# Nanobody mutations against a Faustovirus ubiquitin-like domain-containing protein

The target is a ubiquitin-like domain-containing protein from Faustovirus.

Target sequence: MQIFTKGLYKGTFDVRGEVLWCDLIGAIIKRIPCATLDDIYVVYNGRCVDTDSRQTLTQIGLKDCATIDIFGRMRGSCVKCKTTDKK

Starting nanobody, numbered sequentially along the chain: QVQLVESGGGLVQPRGSLRLSCAASGFTVSSYDMSWYRQAPGKEREMVSTIFGSIGGTNYSDSVKGRFTISRDNAKNTVYLHMNSLKPEDTAVYYCNADDRSYSPWGQGTQVTVSS

This is the structural model for those sequences.
């Protein structure tokens, strides 16, 4: 299924409906500089969905071409995340 | 030794096409989330596309969706970025990296230049 993201990350994911919600959110957070799961909240169809839910995308109710919104929860804990170094 | 070697860049006209290659050694590309990044002069490196080893499937930034296609050849241990409908804004050095690997050094990158 195709999933569109808006807000802090704007992109398209083409993934299987059997993927766990928490795993999709983990992939999204890696694309947002300086962000952790505590820094965001996610909205689908006007409702917050817990970022750590272990339901599948299908069980959450996502359908093909669904849009999810990624919002910032709090400012100030991550001042700068400039590093691109990998271990 | 872990190494990533990008190639396939060049000078191309607007609306042209290129295929970039990322040849990996020291690890198996299909076991990781492999991403293409780009960096234009004076800008930060930005993610362009990912092919996932973890959750399966792909991701594209909005700036390239519908124009770029990421793929993987596991037999050659190589990740590709097929770029179509190129624009001057796509001019950058392109890098690949294993996003979820504890050690993944950056390669030299490959220059893509789209003339106006």
């Amino acid at each position: 299924m195709q999933i569109f993201t808006k807000g802090l990350y704007k992109g398209t994911f083409d993934v299987r409906g059997e993927v766990l919600w928490c795993d999709l959110i983990g992939a999204i957070i890696k694309r947002i500089p300086c962000a952790t799961l505590d820094d965001i909240y996610v909205v689908y169809n006007g409702r917050c969905v817990d970022t750590d839910s272990r339901q599948t995308l299908t069980q959450i109710g996502l359908k093909d071409c669904a849009t999810i919104d990624i919002f910032g929860r709090m400012r100030g804990s991550c001042v700068k995340c400039k590093t691109t170094d990998k271990k | 030794q872990v190494q990533l070697v990008e190639s396939g860049g060049g000078l191309v006209q607007p609306r042209g096409s290129l295929r970039l290659s990322c040849a990996a050694s020291g690890f198996t590309v299909s076991s990781y989330d492999m991403s293409w990044y780009r960096q234009a002069p004076g800008k930060e490196r930005e993610m362009v596309s990912t092919i996932f080893g973890s959750i399966g499937g792909t991701n594209y930034s909005d700036s390239v969706k519908g124009r770029f296609t990421i793929s993987r050849d596991n037999a050659k241990n190589t990740v590709y970025l097929h770029m179509n409908s190129l624009k001057p804004e796509d001019t950058a050095v392109y890098y690949c990296n294993a996003d979820d690997r504890s050690y993944s050094p950056w390669g030299q990158g490959t220059q893509v230049t789209v003339s106006s």

All structures and binding effects here are computed rather than measured, so they may be mistaken.

## Step 1: Binder position 100

Hypothetically, would Asp100→Thr make this binder worse or better at binding the target?

Worse, by prediction. Asp100, in CDR3, grazes target Lys30, and with threonine the binder cannot be placed reliably. Losing a negative charge near that lysine may be the cost. The starting design remains the running best.

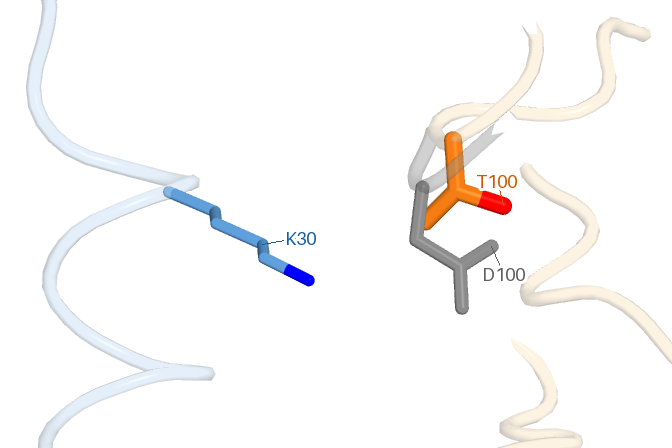
Asp100→Thr beside target Lys30, with the old side chain in gray, the new one in orange and the target in blue. Dashes in these pictures mark polar contacts in a single prediction; the text follows the consensus of the predictions, so the two can differ.

## Step 2: Binder positions 55 and 57

In what direction, if any, would Ile55→Val with Gly57→Ala move binding?

Downward, in the model. In CDR2, Ile55 rests against target Val19 and Asp23, while Gly57 just brushes target Asp14. The variant's placement is uncertain, so contacts cannot apportion the blame. Neither mutation is kept.

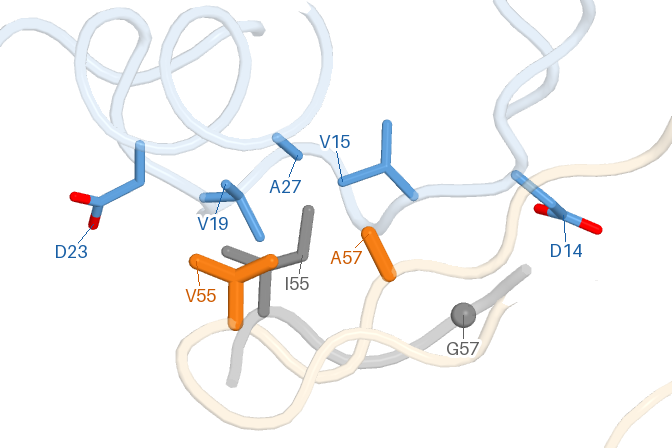
Ile55→Val and Gly57→Ala with target Asp14, Val15, Val19, Asp23 and Ala27.

## Step 3: Binder positions 58 and 102

Any binding penalty from Thr58→Lys with Ser102→Tyr?

None is predicted, and no bonus either. Lys58 in CDR2 keeps the backbone hydrogen bond to target Asp14, which needs no particular side chain. In CDR3, Ser102 only skims target Lys86 and Lys87, and tyrosine finds no lasting contact. The running best is unchanged.

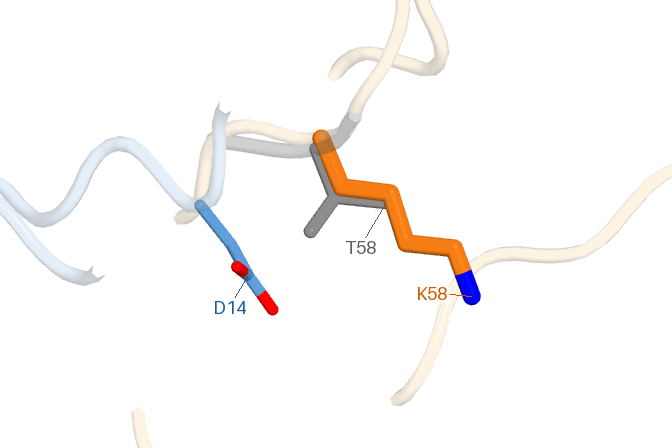
Thr58→Lys next to target Asp14.

## Step 4: Binder positions 35 and 55

Would Ser35→Trp with Ile55→Val weaken or strengthen binding?

The model says it would weaken it greatly. Ser35, in CDR1, lies at the edge of target Arg31, where tryptophan may be too bulky, and valine shortens the side chain facing target Val19 and Asp23. No dependable arrangement emerges, and both are dropped.

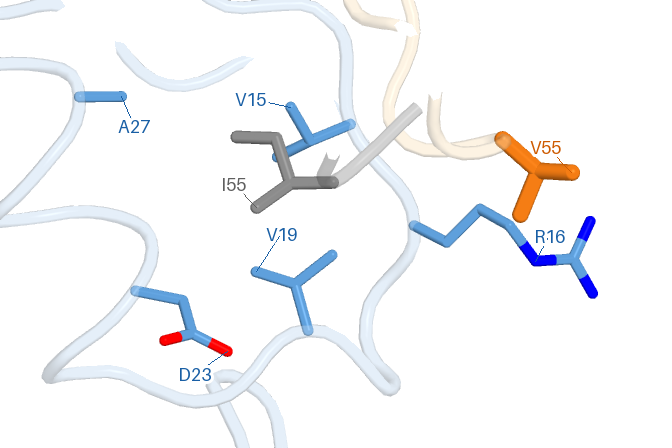
Ile55→Val laid onto the earlier design's pose, near target Val15, Arg16, Val19, Asp23 and Ala27.

## Step 5: Binder positions 55 and 99

Which way would Ile55→Lys with Asp99→Gln move binding?

Far downward, by prediction. Lysine puts a charge where isoleucine meets the nonpolar target Val19. Glutamine removes one from CDR3, where Asp99 lightly touches target Arg31 and Lys86. Either could hurt, but the variant's position is too uncertain to tell. Neither is retained.

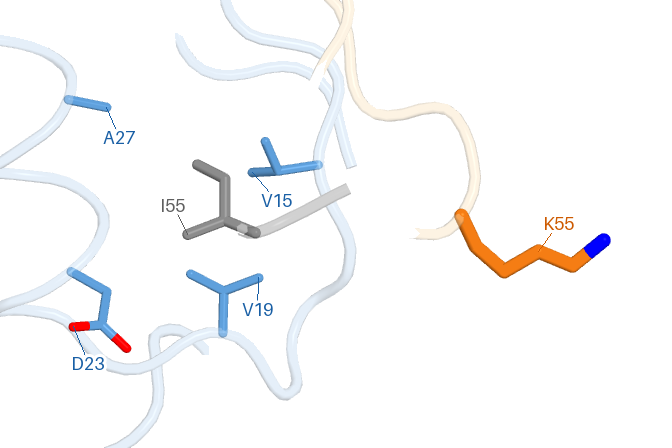
Ile55→Lys laid onto the earlier design's pose, near target Val15, Val19, Asp23 and Ala27.

## Step 6: Binder position 55

Any binding penalty from Ile55→Val alone?

Yes, a large predicted penalty. Valine is just one carbon smaller, yet the binder no longer docks convincingly. With the loop as it stands, isoleucine's reach toward target Val19 and Asp23 seems to matter. Ile55 stays in the running best.

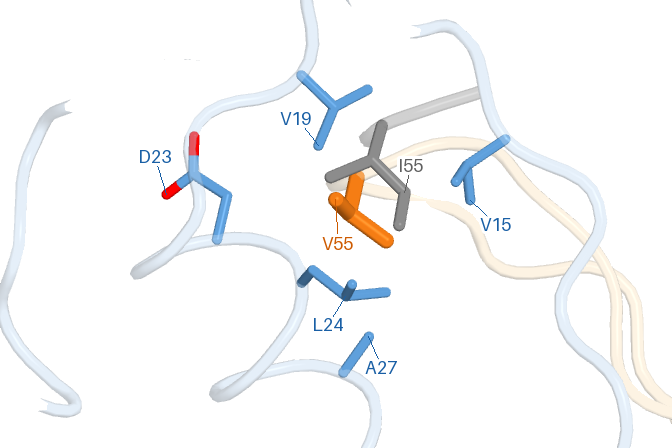
Ile55→Val among target Val15, Val19, Asp23, Leu24 and Ala27.

## Step 7: Binder position 99

Hypothetically, would Asp99→Glu make the binder worse or better?

Better, in the model. Aspartate only grazes target Arg31 and Lys86, whereas glutamate forms a salt bridge with Arg31. The charge is the same, so the extra methylene probably brings the carboxylate within range. This becomes the running best.

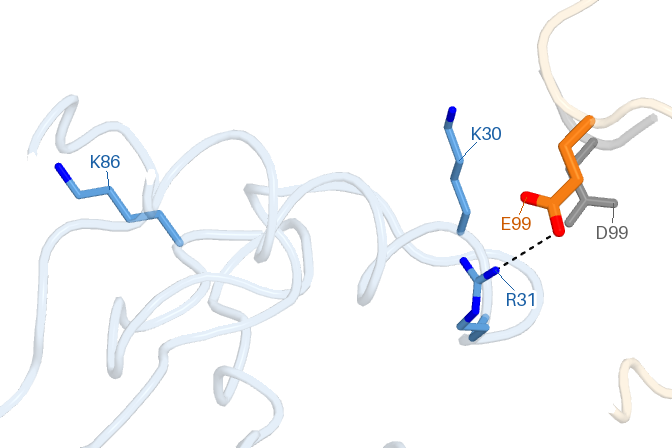
Asp99→Glu with target Lys30, Arg31 and Lys86.

## Step 8: Binder positions 33 and 57

In what direction would Asp33→Asn with Gly57→Ser move binding?

Sharply downward, as computed. Asparagine neutralizes a CDR1 residue just touching target Lys30, and serine adds a polar side chain near target Asp14. Without a trustworthy structure, the two effects cannot be separated. Both are discarded.

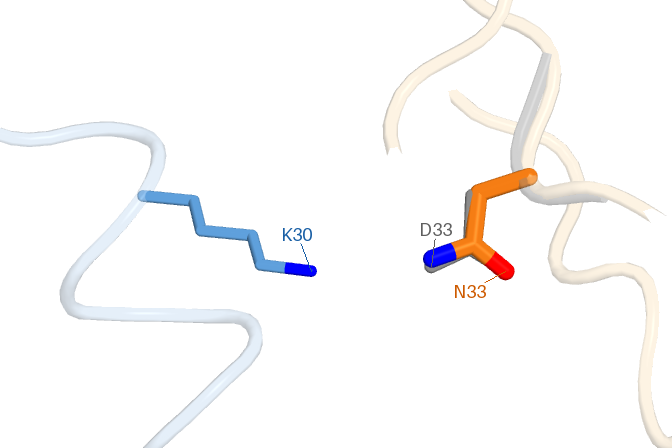
Asp33→Asn laid onto the earlier design's pose, beside target Lys30.

## Step 9: Binder positions 57 and 100

Is there a binding penalty for Gly57→Leu with Asp100→Phe?

Yes, a heavy one is predicted. Both original residues make only glancing contact, with target Asp14 and Lys30 respectively, and the variant has no reliable placement. Leucine may crowd the interface, while phenylalanine gives up the charge near Lys30. The running best stands.

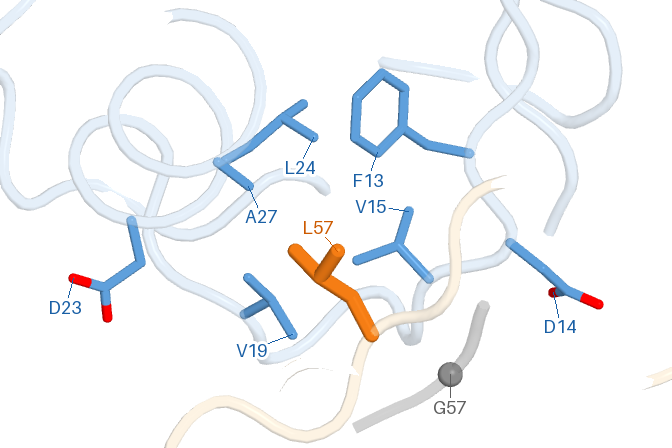
Gly57→Leu among target Phe13, Asp14, Val15, Val19, Asp23, Leu24 and Ala27.

## Step 10: Binder positions 35 and 50

Would Ser35→Gly with Thr50→Asn make binding worse or better?

Much worse, by prediction. Both face target Arg31: Ser35 brushes it, and Thr50 in CDR2 hydrogen-bonds to it. Removing one hydroxyl and replacing the other with an amide may disturb the arginine's surroundings, though the model cannot settle on a structure. Neither mutation is adopted.

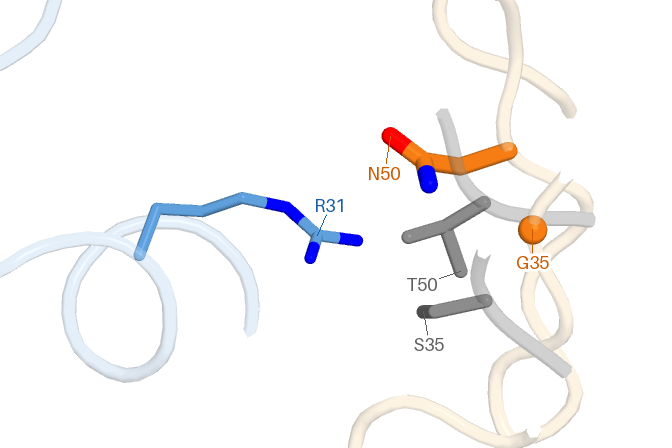
Thr50→Asn and Ser35→Gly around target Arg31.

## Step 11: Binder positions 50 and 55

Where would Thr50→Leu with Ile55→Thr take binding?

A long way down, in the model. Leucine cannot make Thr50's hydrogen bond to target Arg31. Threonine is smaller and more polar than Ile55, which now lies against target Val15, Val19 and Asp23. Either could explain why the docking becomes uncertain, and both are left behind.

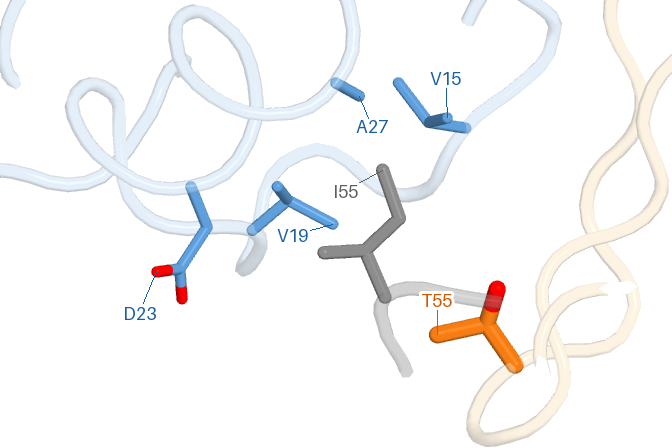
Ile55→Thr laid onto the earlier design's pose, near target Val15, Val19, Asp23 and Ala27.

## Step 12: Binder positions 57 and 59

Any binding penalty from Gly57→Ala with Asn59→Phe?

None; a large bonus is predicted. Where glycine only skimmed target Asp14, Ala57 nestles against target Phe13 and Val15. Asn59, also in CDR2, hydrogen-bonded to target Tyr9, Arg31 and the Thr12 backbone. Phe59 trades those bonds for broad packing along target Tyr9, Lys10, Gly11, Thr12 and Phe13.

The binder also shifts. Its Asp33 gains a salt bridge with target Lys30, Ile55 reaches target Leu24, and Asp62 swaps a backbone hydrogen bond to target Lys10 for a salt bridge. Binder Met47 and Thr50 let go of target Arg31. Better nonpolar packing plausibly outweighs the losses, though this step cannot credit either mutation alone. Both enter the running best.

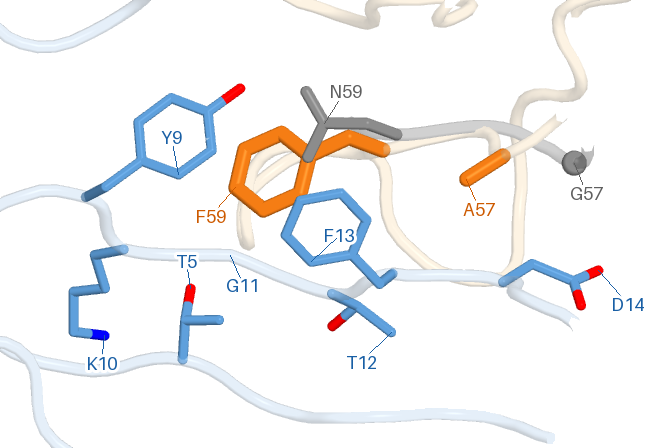
Asn59→Phe and Gly57→Ala along target Thr5 and Tyr9 through Asp14.

## Step 13: Binder positions 55 and 56

Hypothetically, would Ile55→Val with Gly56→Pro make the binder worse or better?

Better, as modelled. Val55 keeps isoleucine's contact with target Val19 but loses Asp23 and Leu24. Pro56 also leans on Val19, where glycine had no steady contact, and its ring may stiffen CDR2. Valine fared badly in step 6, so its effect apparently depends on the surrounding loop and pose. Both mutations are carried forward.

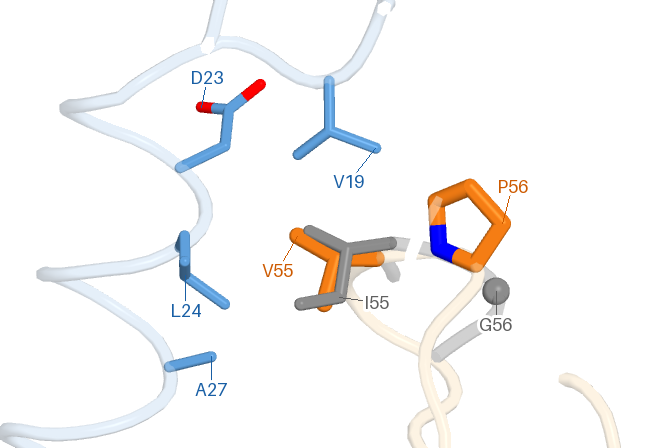
Ile55→Val and Gly56→Pro with target Val19, Asp23, Leu24 and Ala27.

## Step 14: Binder position 57

In what direction, if any, would Ala57→Val move binding?

Steeply downward, by prediction. Valine touches the same target residues, Phe13 and Val15, but its neighbors rearrange. Binder Phe59 loses target Lys10 and Thr12, and binder Phe52 moves from target Arg31 to Lys30. Binder Met47 and Asp62 gain packing on target Arg31 and Lys10 respectively, evidently without compensating. The site seems too tight for a branched side chain, so Ala57 stays.

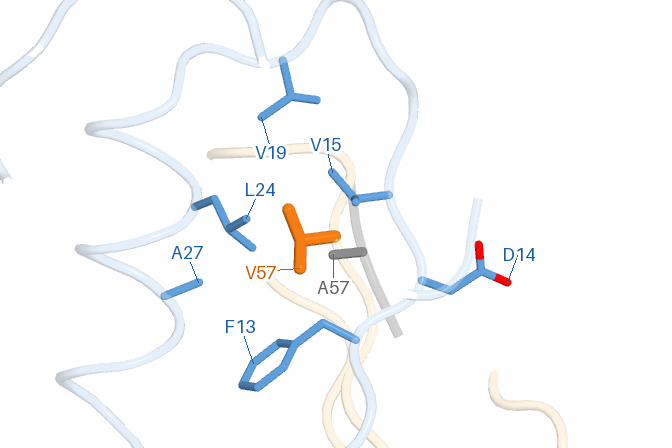
Ala57→Val among target Phe13, Asp14, Val15, Val19, Leu24 and Ala27.

## Step 15: Binder positions 58 and 59

Any binding penalty from Thr58→Ile with Phe59→Thr?

Yes, a large one in the model. Ile58 preserves the backbone bond to target Asp14. Thr59 hydrogen-bonds to the target Thr12 backbone and touches Phe13, but no longer covers Tyr9 through Gly11. Binder Ala57 loses target Phe13, while binder Ser54 gains a hydrogen bond to target Lys30. The missing ring is the likelier cause, though the pairing leaves that open. Neither is kept.

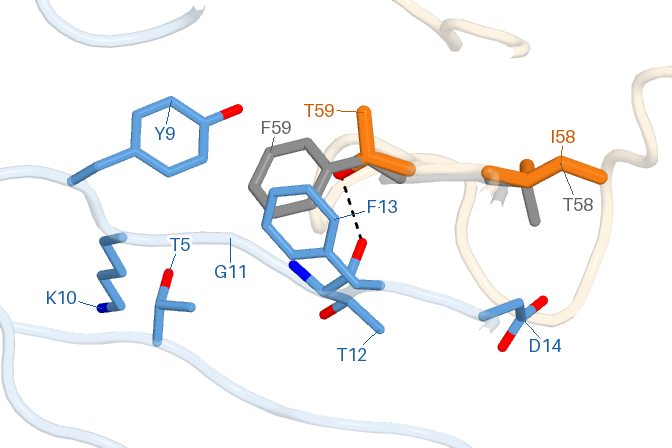
Phe59→Thr and Thr58→Ile along target Thr5 and Tyr9 through Asp14.

## Step 16: Binder position 59

Would Phe59→Asn alone leave binding worse or better?

Far worse, as computed. The original asparagine regains hydrogen bonds to target Tyr9 and the Thr12 backbone, but its packing shrinks to Phe13, and binder Ala57 loses that residue. This reversal isolates position 59 and suggests that Phe59 supplied much of the predicted gain in step 12. Phenylalanine stays.

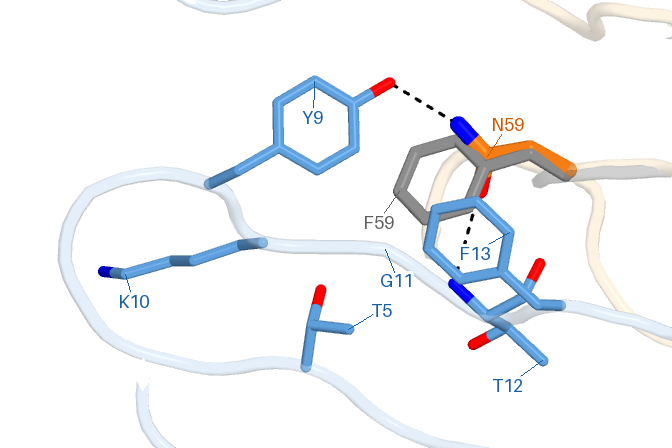
Phe59→Asn beside target Thr5 and Tyr9 through Phe13.

## Step 17: Binder position 59

Which way would Phe59→Ser move binding?

Strongly downward, by prediction. Serine hydrogen-bonds to target Tyr9 and touches Phe13, but gives up the ring's wider coverage, and binder Ala57 again loses target Phe13. Small polar side chains seem unable to replace a broad nonpolar face here. The running best keeps Phe59.

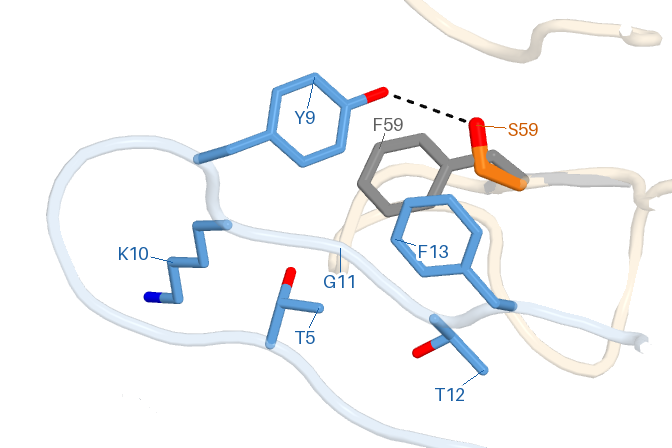
Phe59→Ser beside target Thr5 and Tyr9 through Phe13.

## Step 18: Binder positions 58 and 100

Any binding penalty from Thr58→Asp with Asp100→Ile?

Yes, a penalty is predicted. Asp58 keeps the backbone bond but brings a negative charge close to target Asp14. Asp100 by now forms a salt bridge with target Lys30, and isoleucine makes no stable contact in its place. Repulsion and the lost bridge could both contribute, and neither mutation is adopted.

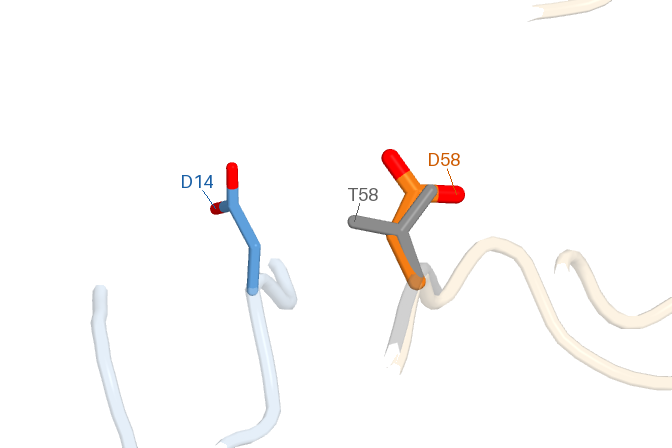
Thr58→Asp next to target Asp14.

## The resulting design

The best design overall comes from step 13 and carries Ile55→Val, Gly56→Pro, Gly57→Ala, Asn59→Phe and Asp99→Glu. It is predicted to bind far better than the starting nanobody, and its interface is modelled with confidence.

Final sequence: QVQLVESGGGLVQPRGSLRLSCAASGFTVSSYDMSWYRQAPGKEREMVSTIFGSVPATFYSDSVKGRFTISRDNAKNTVYLHMNSLKPEDTAVYYCNAEDRSYSPWGQGTQVTVSS

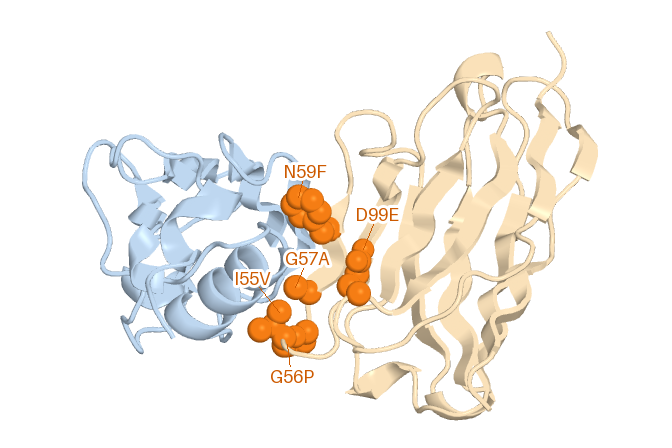
The whole final complex, with the target in pale blue, the binder in pale orange and the side chains that differ from the start as orange spheres.

## What this target wants from a binder

The predictions favor nonpolar packing from CDR2. Binder position 59 does best with phenylalanine spread over target Tyr9 through Phe13, and position 57 with a small alanine against target Phe13 and Val15. Binder Val55 and Pro56, favored as a pair, cover target Val19. Binder Phe52, never varied, lies against target Phe13, Ala27 and Arg31.

The modelled interface also pairs backbones: binder Thr58 with target Asp14, and binder Tyr60 with target Thr12, which binder Lys65 also touches. Around this core, the predictions favor acidic binder residues facing the target's positive charges: Glu99 reaching Arg31, Asp33 and Asp100 at Lys30, and Asp62 at Lys10.

They disfavor small polar residues at binder position 59, branching at 57, shortening Ile55 in the original loop, and removing the charge at 100. On evidence from paired mutations only, an acid at 58 and a neutral residue at 33 also look best avoided.